Interviewer: The target is Min27-like integrase DNA-binding domain-containing protein, from Gammaproteobacteria.
Target sequence: MAKVRVRRDTNKLFVDFTFQGVRCREQTLLSDTAKNRKQLEMLIQRMEAKMLLGDFDYAEFFPGSKNVCVNR
Starting binder: VSDESLSGGEALVRRLRRRLNARFGLNIQKLMARVMRRAWREQRTPGMSRAAKERIARRAEREFARHAAVYQRAYDRGMRAIDRLARELRQ

Here is the predicted structure of the unmutated complex.
């Protein structure tokens, strides 16, 4: 399950989710606005659909993330 | 509540909406990935000040907003077209 959350000290949005038993928080550079939240929610719906089908590829969604090695 | 016409036309409309949502989500995913990867790469330059990093972040957010607005308009147009089709199929 994935959620859009805000980091209070920067007021920037991040995606908070669990994948393969590991909690992942992927920071974005987007400010907390209703428009930005709505657009990230559409991205999240796509993520959750892929996870449900077993087709989620972490690097496809978050290329360059330091969490790219989550899959052991 | 009835009926056979519900299954045919409503199923088509639901499929079209689902496809439009998926296309928009894919476009947002690609845009976010591109914008974030570029911004992170620039921010990792040794010796970069906090002010310079914030300028990169602001530029990245503006780039995202410009392209996302284009995707949003296309999504809204597509949804209106599907709404019109749904009305025609009920008639």
């Amino acid at each position: 399950m994935a959620k859009v959350r805000v980091r209070r000290d920067t007021n920037k949005l991040f995606v908070d989710f669990t994948f393969q038993g590991v909690r992942c928080r992927e920071q974005t550079l987007l400010s907390d606005t209703a428009k930005n939240r709505k657009q990230l929610e559409m991205l999240i719906q796509r993520m959750e659909a892929k996870m449900l089908l077993g087709d989620f590829d972490y690097a496809e969604f978050f290329p360059g993330s330091k969490n790219v090695c989550v899959n052991r | 509540v009835s009926d056979e016409s519900l299954s045919g036309g409503e199923a088509l409309v639901r499929r079209l909406r689902r496809r439009l949502n998926a296309r928009f989500g894919l476009n947002i995913q690609k845009l976010m990935a591109r914008v974030m990867r570029r911004a992170w790469r620039e921010q990792r330059t040794p010796g970069m000040s906090r002010a310079a990093k914030e300028r990169i972040a602001r530029r990245a957010e503006r780039e995202f907003a410009r392209h996302a607005a284009v995707y949003q308009r296309a999504y809204d147009r597509g949804m209106r077209a599907i709404d019109r089709l749904a009305r025609e199929l009920r008639q």
Every structure and binding effect discussed here is computed, not measured, and may turn out to be mistaken. First mutation: F24→H, in the binder's helix 1. What happens?

Designer: This variant is expected to be a much stronger binder, so H24 is carried forward. F24 only packs against the target's M42. H24 keeps that contact and adds an H-bond to the target's Q39. The likely reason is that histidine can serve a greasy and a polar neighbour at once, which phenylalanine cannot.

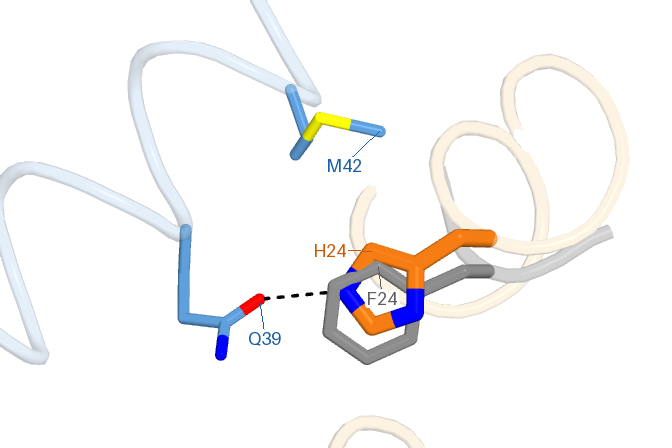
F24→H beside the target's Q39 and M42, with the old side chain gray, the new one orange and the target blue. These views use one predicted model apiece and draw its polar contacts as dashes; the text follows the consensus of the predictions, so the two can differ.

Interviewer: Next, N21→G in helix 1 together with Q72→E in helix 2?

Designer: The pair scores far below the working design and is dropped. N21 packs on the target's M42, and G21 hardly reaches it. Q72 holds an H-bond to the target's Q39 that E72 loses. Both ends of the patch weaken, perhaps because glycine has no side chain to offer, but the two mutations can't be separated.

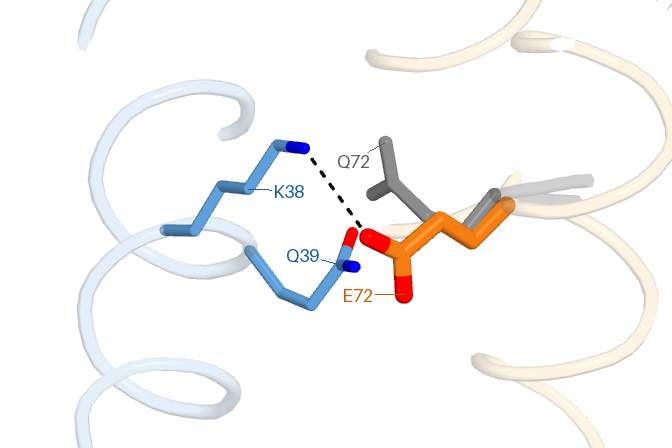
Q72→E near the target's K38 and Q39.

Interviewer: What about Q29→E in helix 1 with E61→Q in helix 2?

Designer: Binding is predicted to be severely impaired, so neither mutation stays. Q29 H-bonds to the target's R46 and E60, while E61 H-bonds to the target's S31 and N36. The model finds no reliable placement for the variant, so its contacts can't be compared. One suspicion is that E29 is repelled by the target's E60.

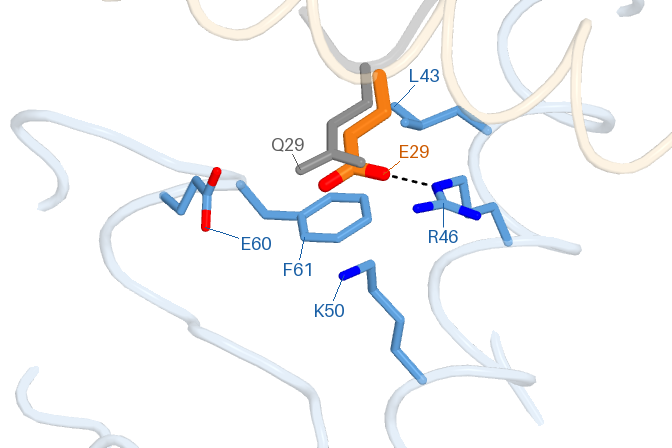
Q29→E with the target's L43, R46, K50, E60 and F61.

Interviewer: And two changes in helix 2, E54→Y and Q72→N?

Designer: The modelled interface deteriorates badly, and the working design stands. E54 forms a salt bridge with the target's K12, and Q72 H-bonds to the target's Q39. Tyrosine carries no negative charge for K12, and asparagine is shorter than glutamine. Either could matter, but with no dependable pose the blame can't be assigned.

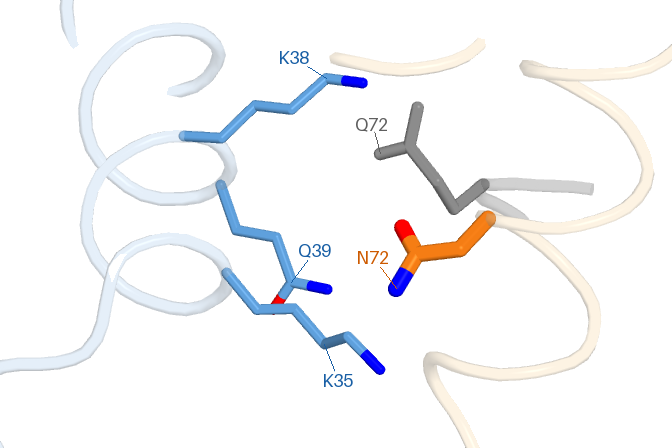
Q72→N with the target's K35, K38 and Q39.

Interviewer: Now L26→E and M36→F, both in helix 1?

Designer: It scores below the working design, by a clear margin but not a collapse, and is set aside. E26 still packs on the target's R46, and F36 keeps T28 and L29 while adding L30. Nearby, the binder's Q29 loses its packing on R46, and M32 moves off L30 towards the target's L40 and L43. These contacts don't clearly explain the loss.

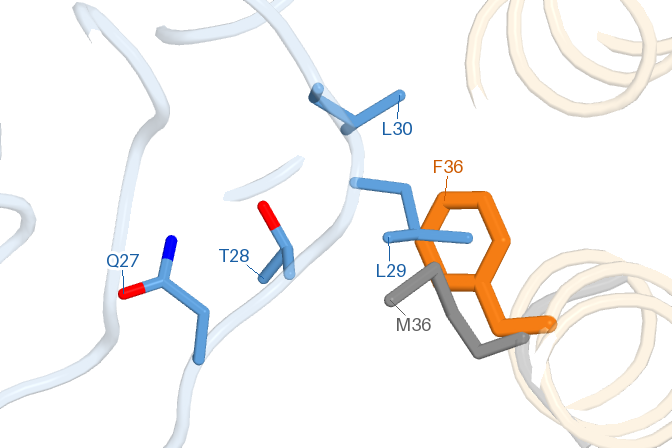
M36→F against the target's Q27, T28, L29 and L30.

Interviewer: Position 29 again, alone this time: Q29→A?

Designer: Predicted binding hardly moves, so the working design keeps Q29. Alanine gives up the H-bonds to the target's R46 and E60 but still packs on L43 and F61. The binder's I28 also picks up L43. In the model, then, those H-bonds seem to be worth little overall, perhaps because a small nonpolar residue sits comfortably by L43 and F61.

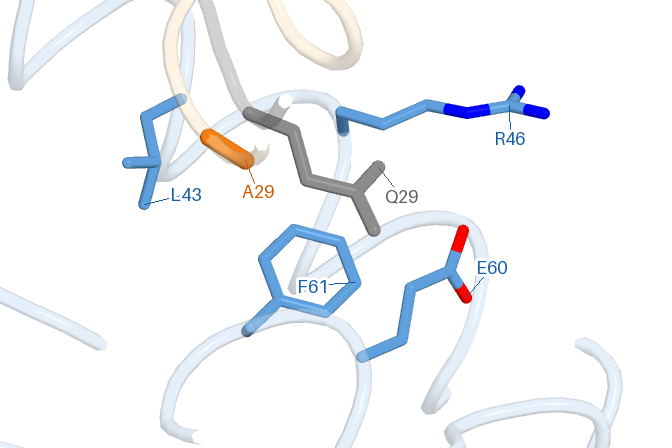
Q29→A with the target's L43, R46, E60 and F61.

Interviewer: R37→I in helix 1 and A68→H in helix 2?

Designer: This pair is expected to be a far weaker binder and goes no further. R37 packs on the target's P63, and A68 on the target's Q39. Histidine is much larger than alanine, so crowding at Q39 is plausible. Still, the variant has no trustworthy pose, and R37→I may share the blame.

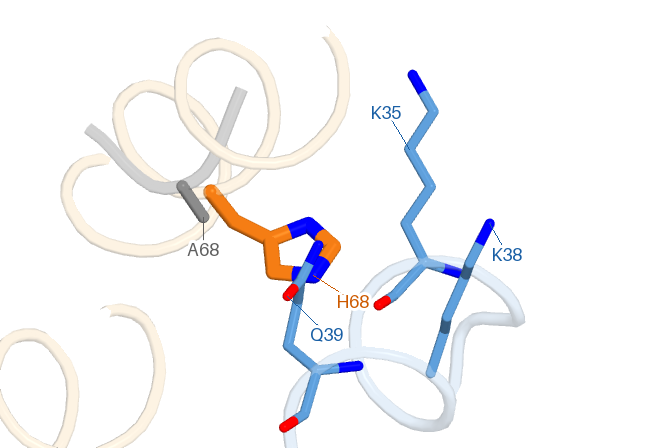
A68→H laid onto the earlier design's pose, near the target's K35, K38 and Q39.

Interviewer: W40→Y in helix 1, with R50→D in helix 2?

Designer: The modelled interface improves, and both mutations join the working design. W40 packs on the target's G64 and S65. Y40 instead packs on L29 and H-bonds to the backbone of Q27, something its hydroxyl makes possible. The binder's M36 also gains L30. Position 50 has no steady target contact before or after, so its share in the gain is unknown.

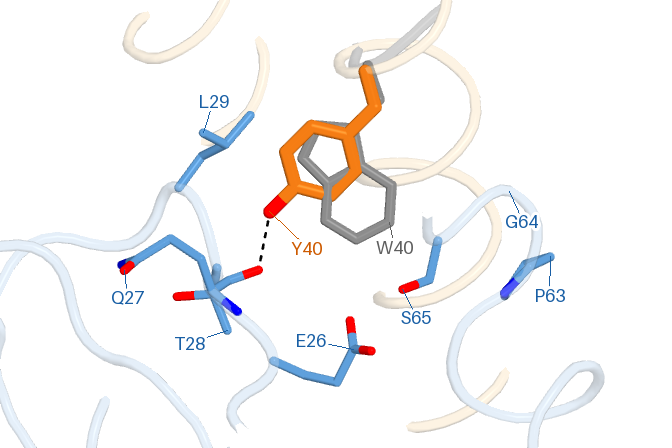
W40→Y among the target's E26, Q27, T28, L29, P63, G64 and S65.

Interviewer: Q43→R in helix 1 plus E54→D in helix 2?

Designer: There is no real change in the prediction, and the working design stays as it is. R43 packs on the target's L29, which Q43 scarcely meets. D54 loses the salt bridge with the target's K12, probably because aspartate is shorter than glutamate. The gain and the loss may roughly cancel.

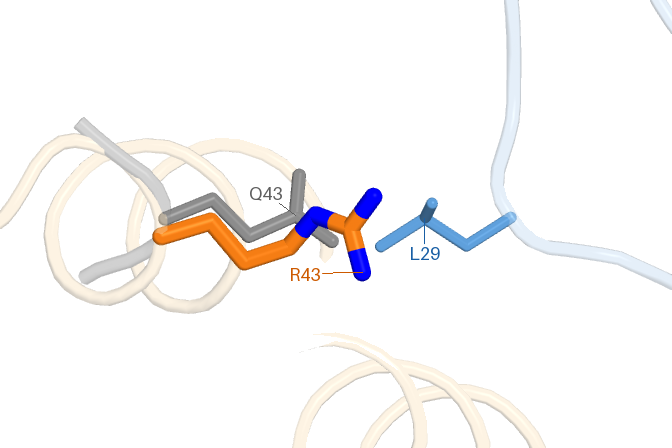
Q43→R beside the target's L29.

Interviewer: Back to helix 1 for Q29→P on its own?

Designer: It is predicted to impair binding severely, and Q29 remains. Here one mutation carries the whole effect. Proline can't make the usual backbone H-bond of a helix, so it probably disturbs helix 1 itself. The model can't place this variant with confidence, so there are no new contacts to read.

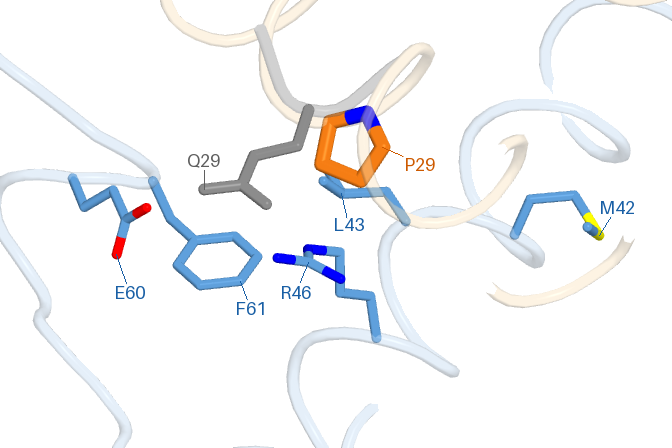
Q29→P laid onto the earlier design's pose, with the target's M42, L43, R46, E60 and F61.

Interviewer: And Q29→K, which brings a positive charge?

Designer: That scores far below the working design, so lysine is rejected. K29 does form a salt bridge with the target's E60 and packs on E60 and F61. However, it also sits close to the target's R46, and two positive charges repel. That repulsion may outweigh the salt bridge.

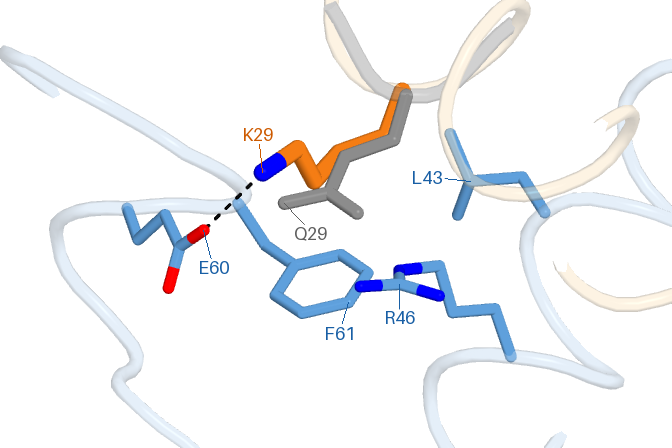
Q29→K with the target's L43, R46, E60 and F61.

Interviewer: Two glutamines next: L26→Q in helix 1 and F64→Q in helix 2?

Designer: A much weaker binder is expected, and both original residues stay. Q26 still packs on the target's R46. Q64 keeps L30 and gains an H-bond to the target's Q39, but the binder's H24 and Q72 both lose theirs to that same residue. Swapping a large aromatic for a polar side chain beside L30 may also cost something.

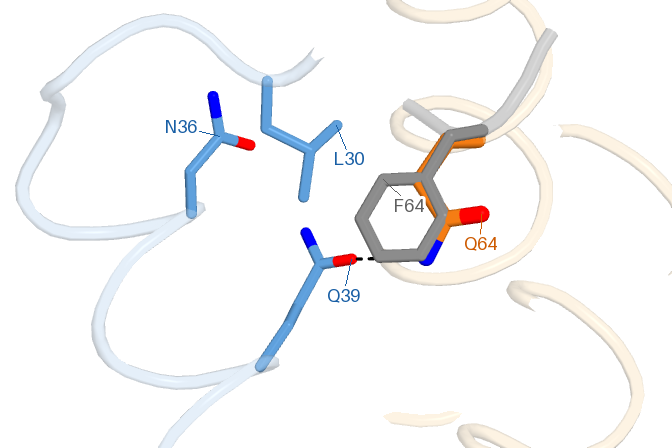
F64→Q with the target's L30, N36 and Q39.

Interviewer: A33→V and Y40→K, both in helix 1?

Designer: The pair comes out level with the working design, which is left unchanged. V33 still packs on the target's P63. K40 loses Y40's contacts with Q27 and L29, and the binder's M36 lets go of L30. In return, the binder's Y75 packs on M42. The contacts alone would suggest a loss, so the even result isn't fully explained.

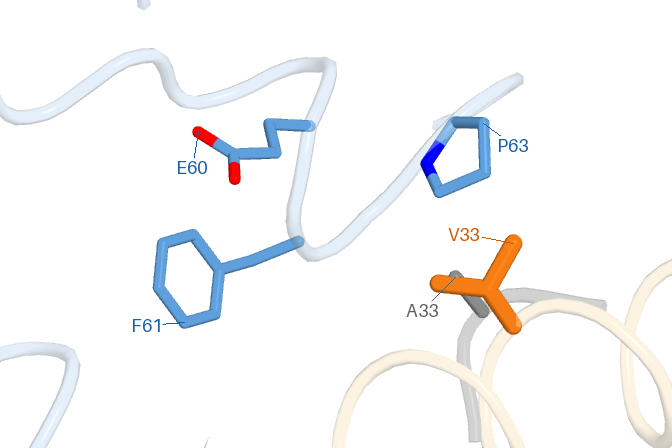
A33→V near the target's E60, F61 and P63.

Interviewer: L26→Y in helix 1, by itself?

Designer: Little changes in the prediction, and L26 is kept. Both side chains pack on the target's R46. Tyrosine's ring can lie against arginine much as leucine does, which probably accounts for the tie.

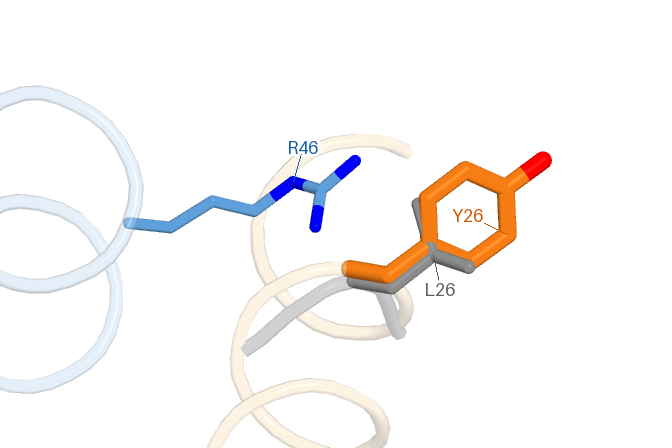
L26→Y beside the target's R46.

Interviewer: R44→E in helix 1 with A57→G in helix 2?

Designer: Again the variant is about even, and neither mutation is adopted. R44 H-bonds to the backbone of the target's G64 but lies near K66, another positive charge. E44 loses the H-bond and removes that repulsion, which may balance out. G57 all but loses A57's packing on the target's L29, at no visible cost in this pairing.

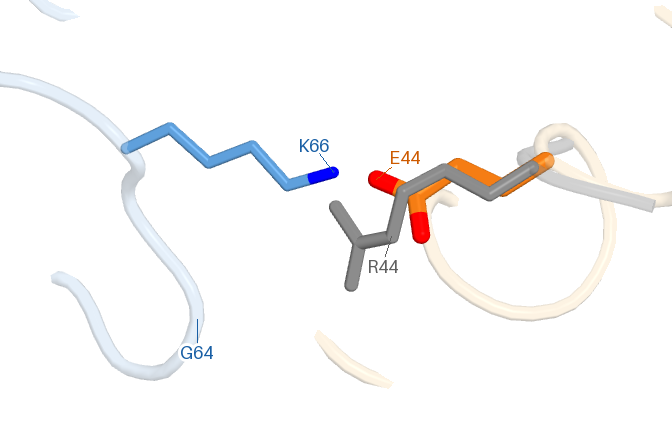
R44→E near the target's G64 and K66.

Interviewer: M36→Y in helix 1 and E54→W in helix 2?

Designer: The modelled interface deteriorates drastically, so the working design holds. M36 packs on the target's T28, L29 and L30, and E54 pairs with K12. Tryptophan can't replace that charge, and tyrosine is bulkier and more polar than methionine. Without a credible pose, it isn't clear which one does the damage.

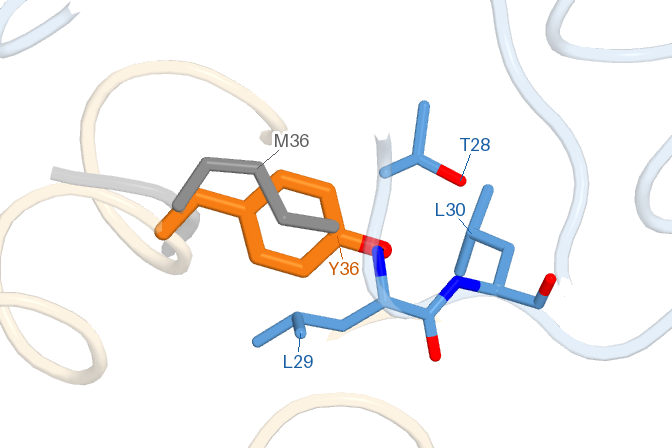
M36→Y with the target's T28, L29 and L30.

Interviewer: A60→M and E61→I, neighbours in helix 2?

Designer: Predicted binding is heavily impaired, and neither is kept. A60 makes only slight contact with the target's L29, whereas E61 H-bonds to S31 and N36. Isoleucine can't form those H-bonds, which is a likely part of the problem, though the larger M60 may contribute. The model offers no firm pose to check.

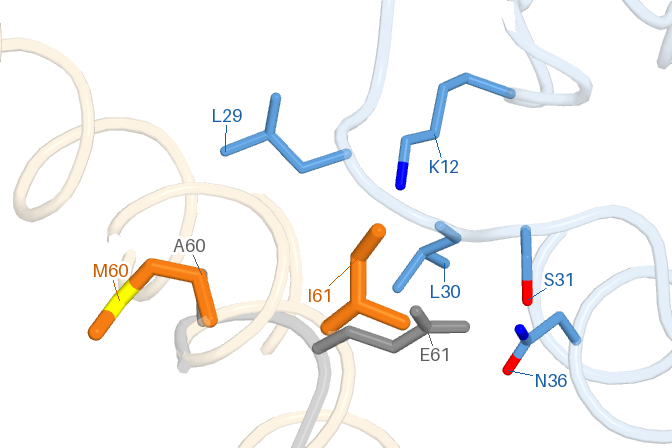
A60→M and E61→I laid onto the earlier design's pose, with the target's K12, L29, L30, S31 and N36.

Interviewer: M32→L in helix 1 with E61→D in helix 2?

Designer: This one is predicted to improve binding, and L32 and D61 enter the working design. D61 keeps every contact E61 had: packing on the target's L30 and S31, and H-bonds to S31 and N36. L32 holds L30 but drops L40. The acid is evidently compatible at either length, but the contacts don't show where the gain comes from.

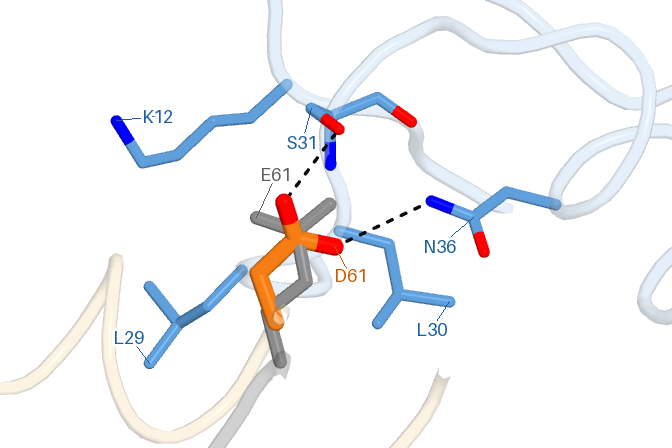
E61→D with the target's K12, L29, L30, S31 and N36.

Interviewer: Q29→I and M36→L, both in helix 1?

Designer: The variant scores far below the working design, and Q29 and M36 remain. Isoleucine can't H-bond to the target's R46 and E60 as Q29 does, yet alanine can't either and comes out even. Isoleucine's extra bulk may therefore matter, or the change at M36 may. No reliable pose emerges to settle it.

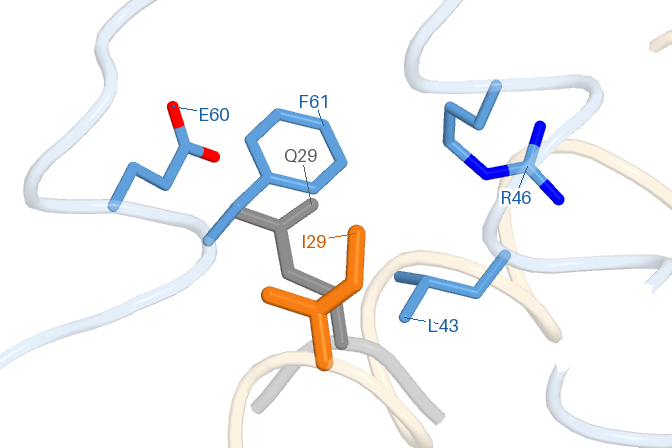
Q29→I with the target's L43, R46, E60 and F61.

Interviewer: So which design ends up best?

Designer: The one carrying F24→H, M32→L, W40→Y, R50→D and E61→D, which is expected to be a far stronger binder than the start.
Best design: VSDESLSGGEALVRRLRRRLNARHGLNIQKLLARVMRRAYREQRTPGMSDAAKERIARRADREFARHAAVYQRAYDRGMRAIDRLARELRQ

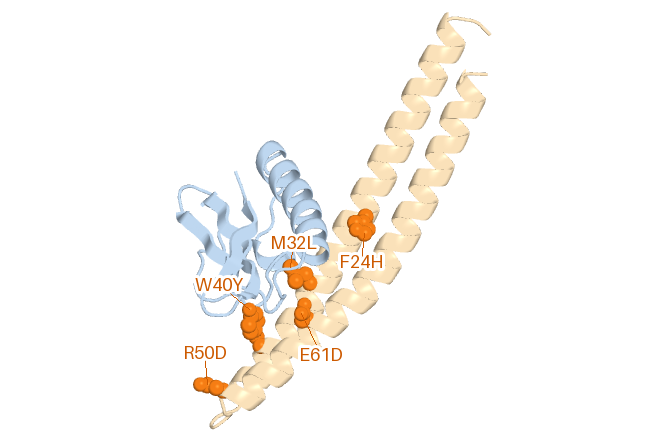
The whole final complex, target pale blue and binder pale orange, with the side chains that differ from the start as orange spheres.

Interviewer: What does this target want from a binder?

Designer: The predictions favor polar side chains that also pack around the target's Q39 and M42. H24 is the clearest case, since it was tested alone. Q72 looks worth keeping, although both of its replacements came in losing pairs.

Near the target's L30, S31 and N36, they favor an acid at position 61. Aspartate appears in a winning pair, glutamine and isoleucine in losing ones. Hydrophobic residues suit the surrounding surface: L32, M36 and F64. Every change at M36 lost, but never alone.

Position 29 faces both R46 and E60 on the target. Glutamine and alanine do equally well there, so avoid lysine and proline, each poor by itself, and be wary of glutamate and isoleucine.

Y40 gives good contacts, yet lysine there, paired with A33→V, comes out even, so tyrosine is a preference and not a requirement. Position 26 accepts leucine or tyrosine against R46. At position 54, losing the K12 salt bridge with aspartate looks tolerable, while tyrosine and tryptophan appear only in failing pairs.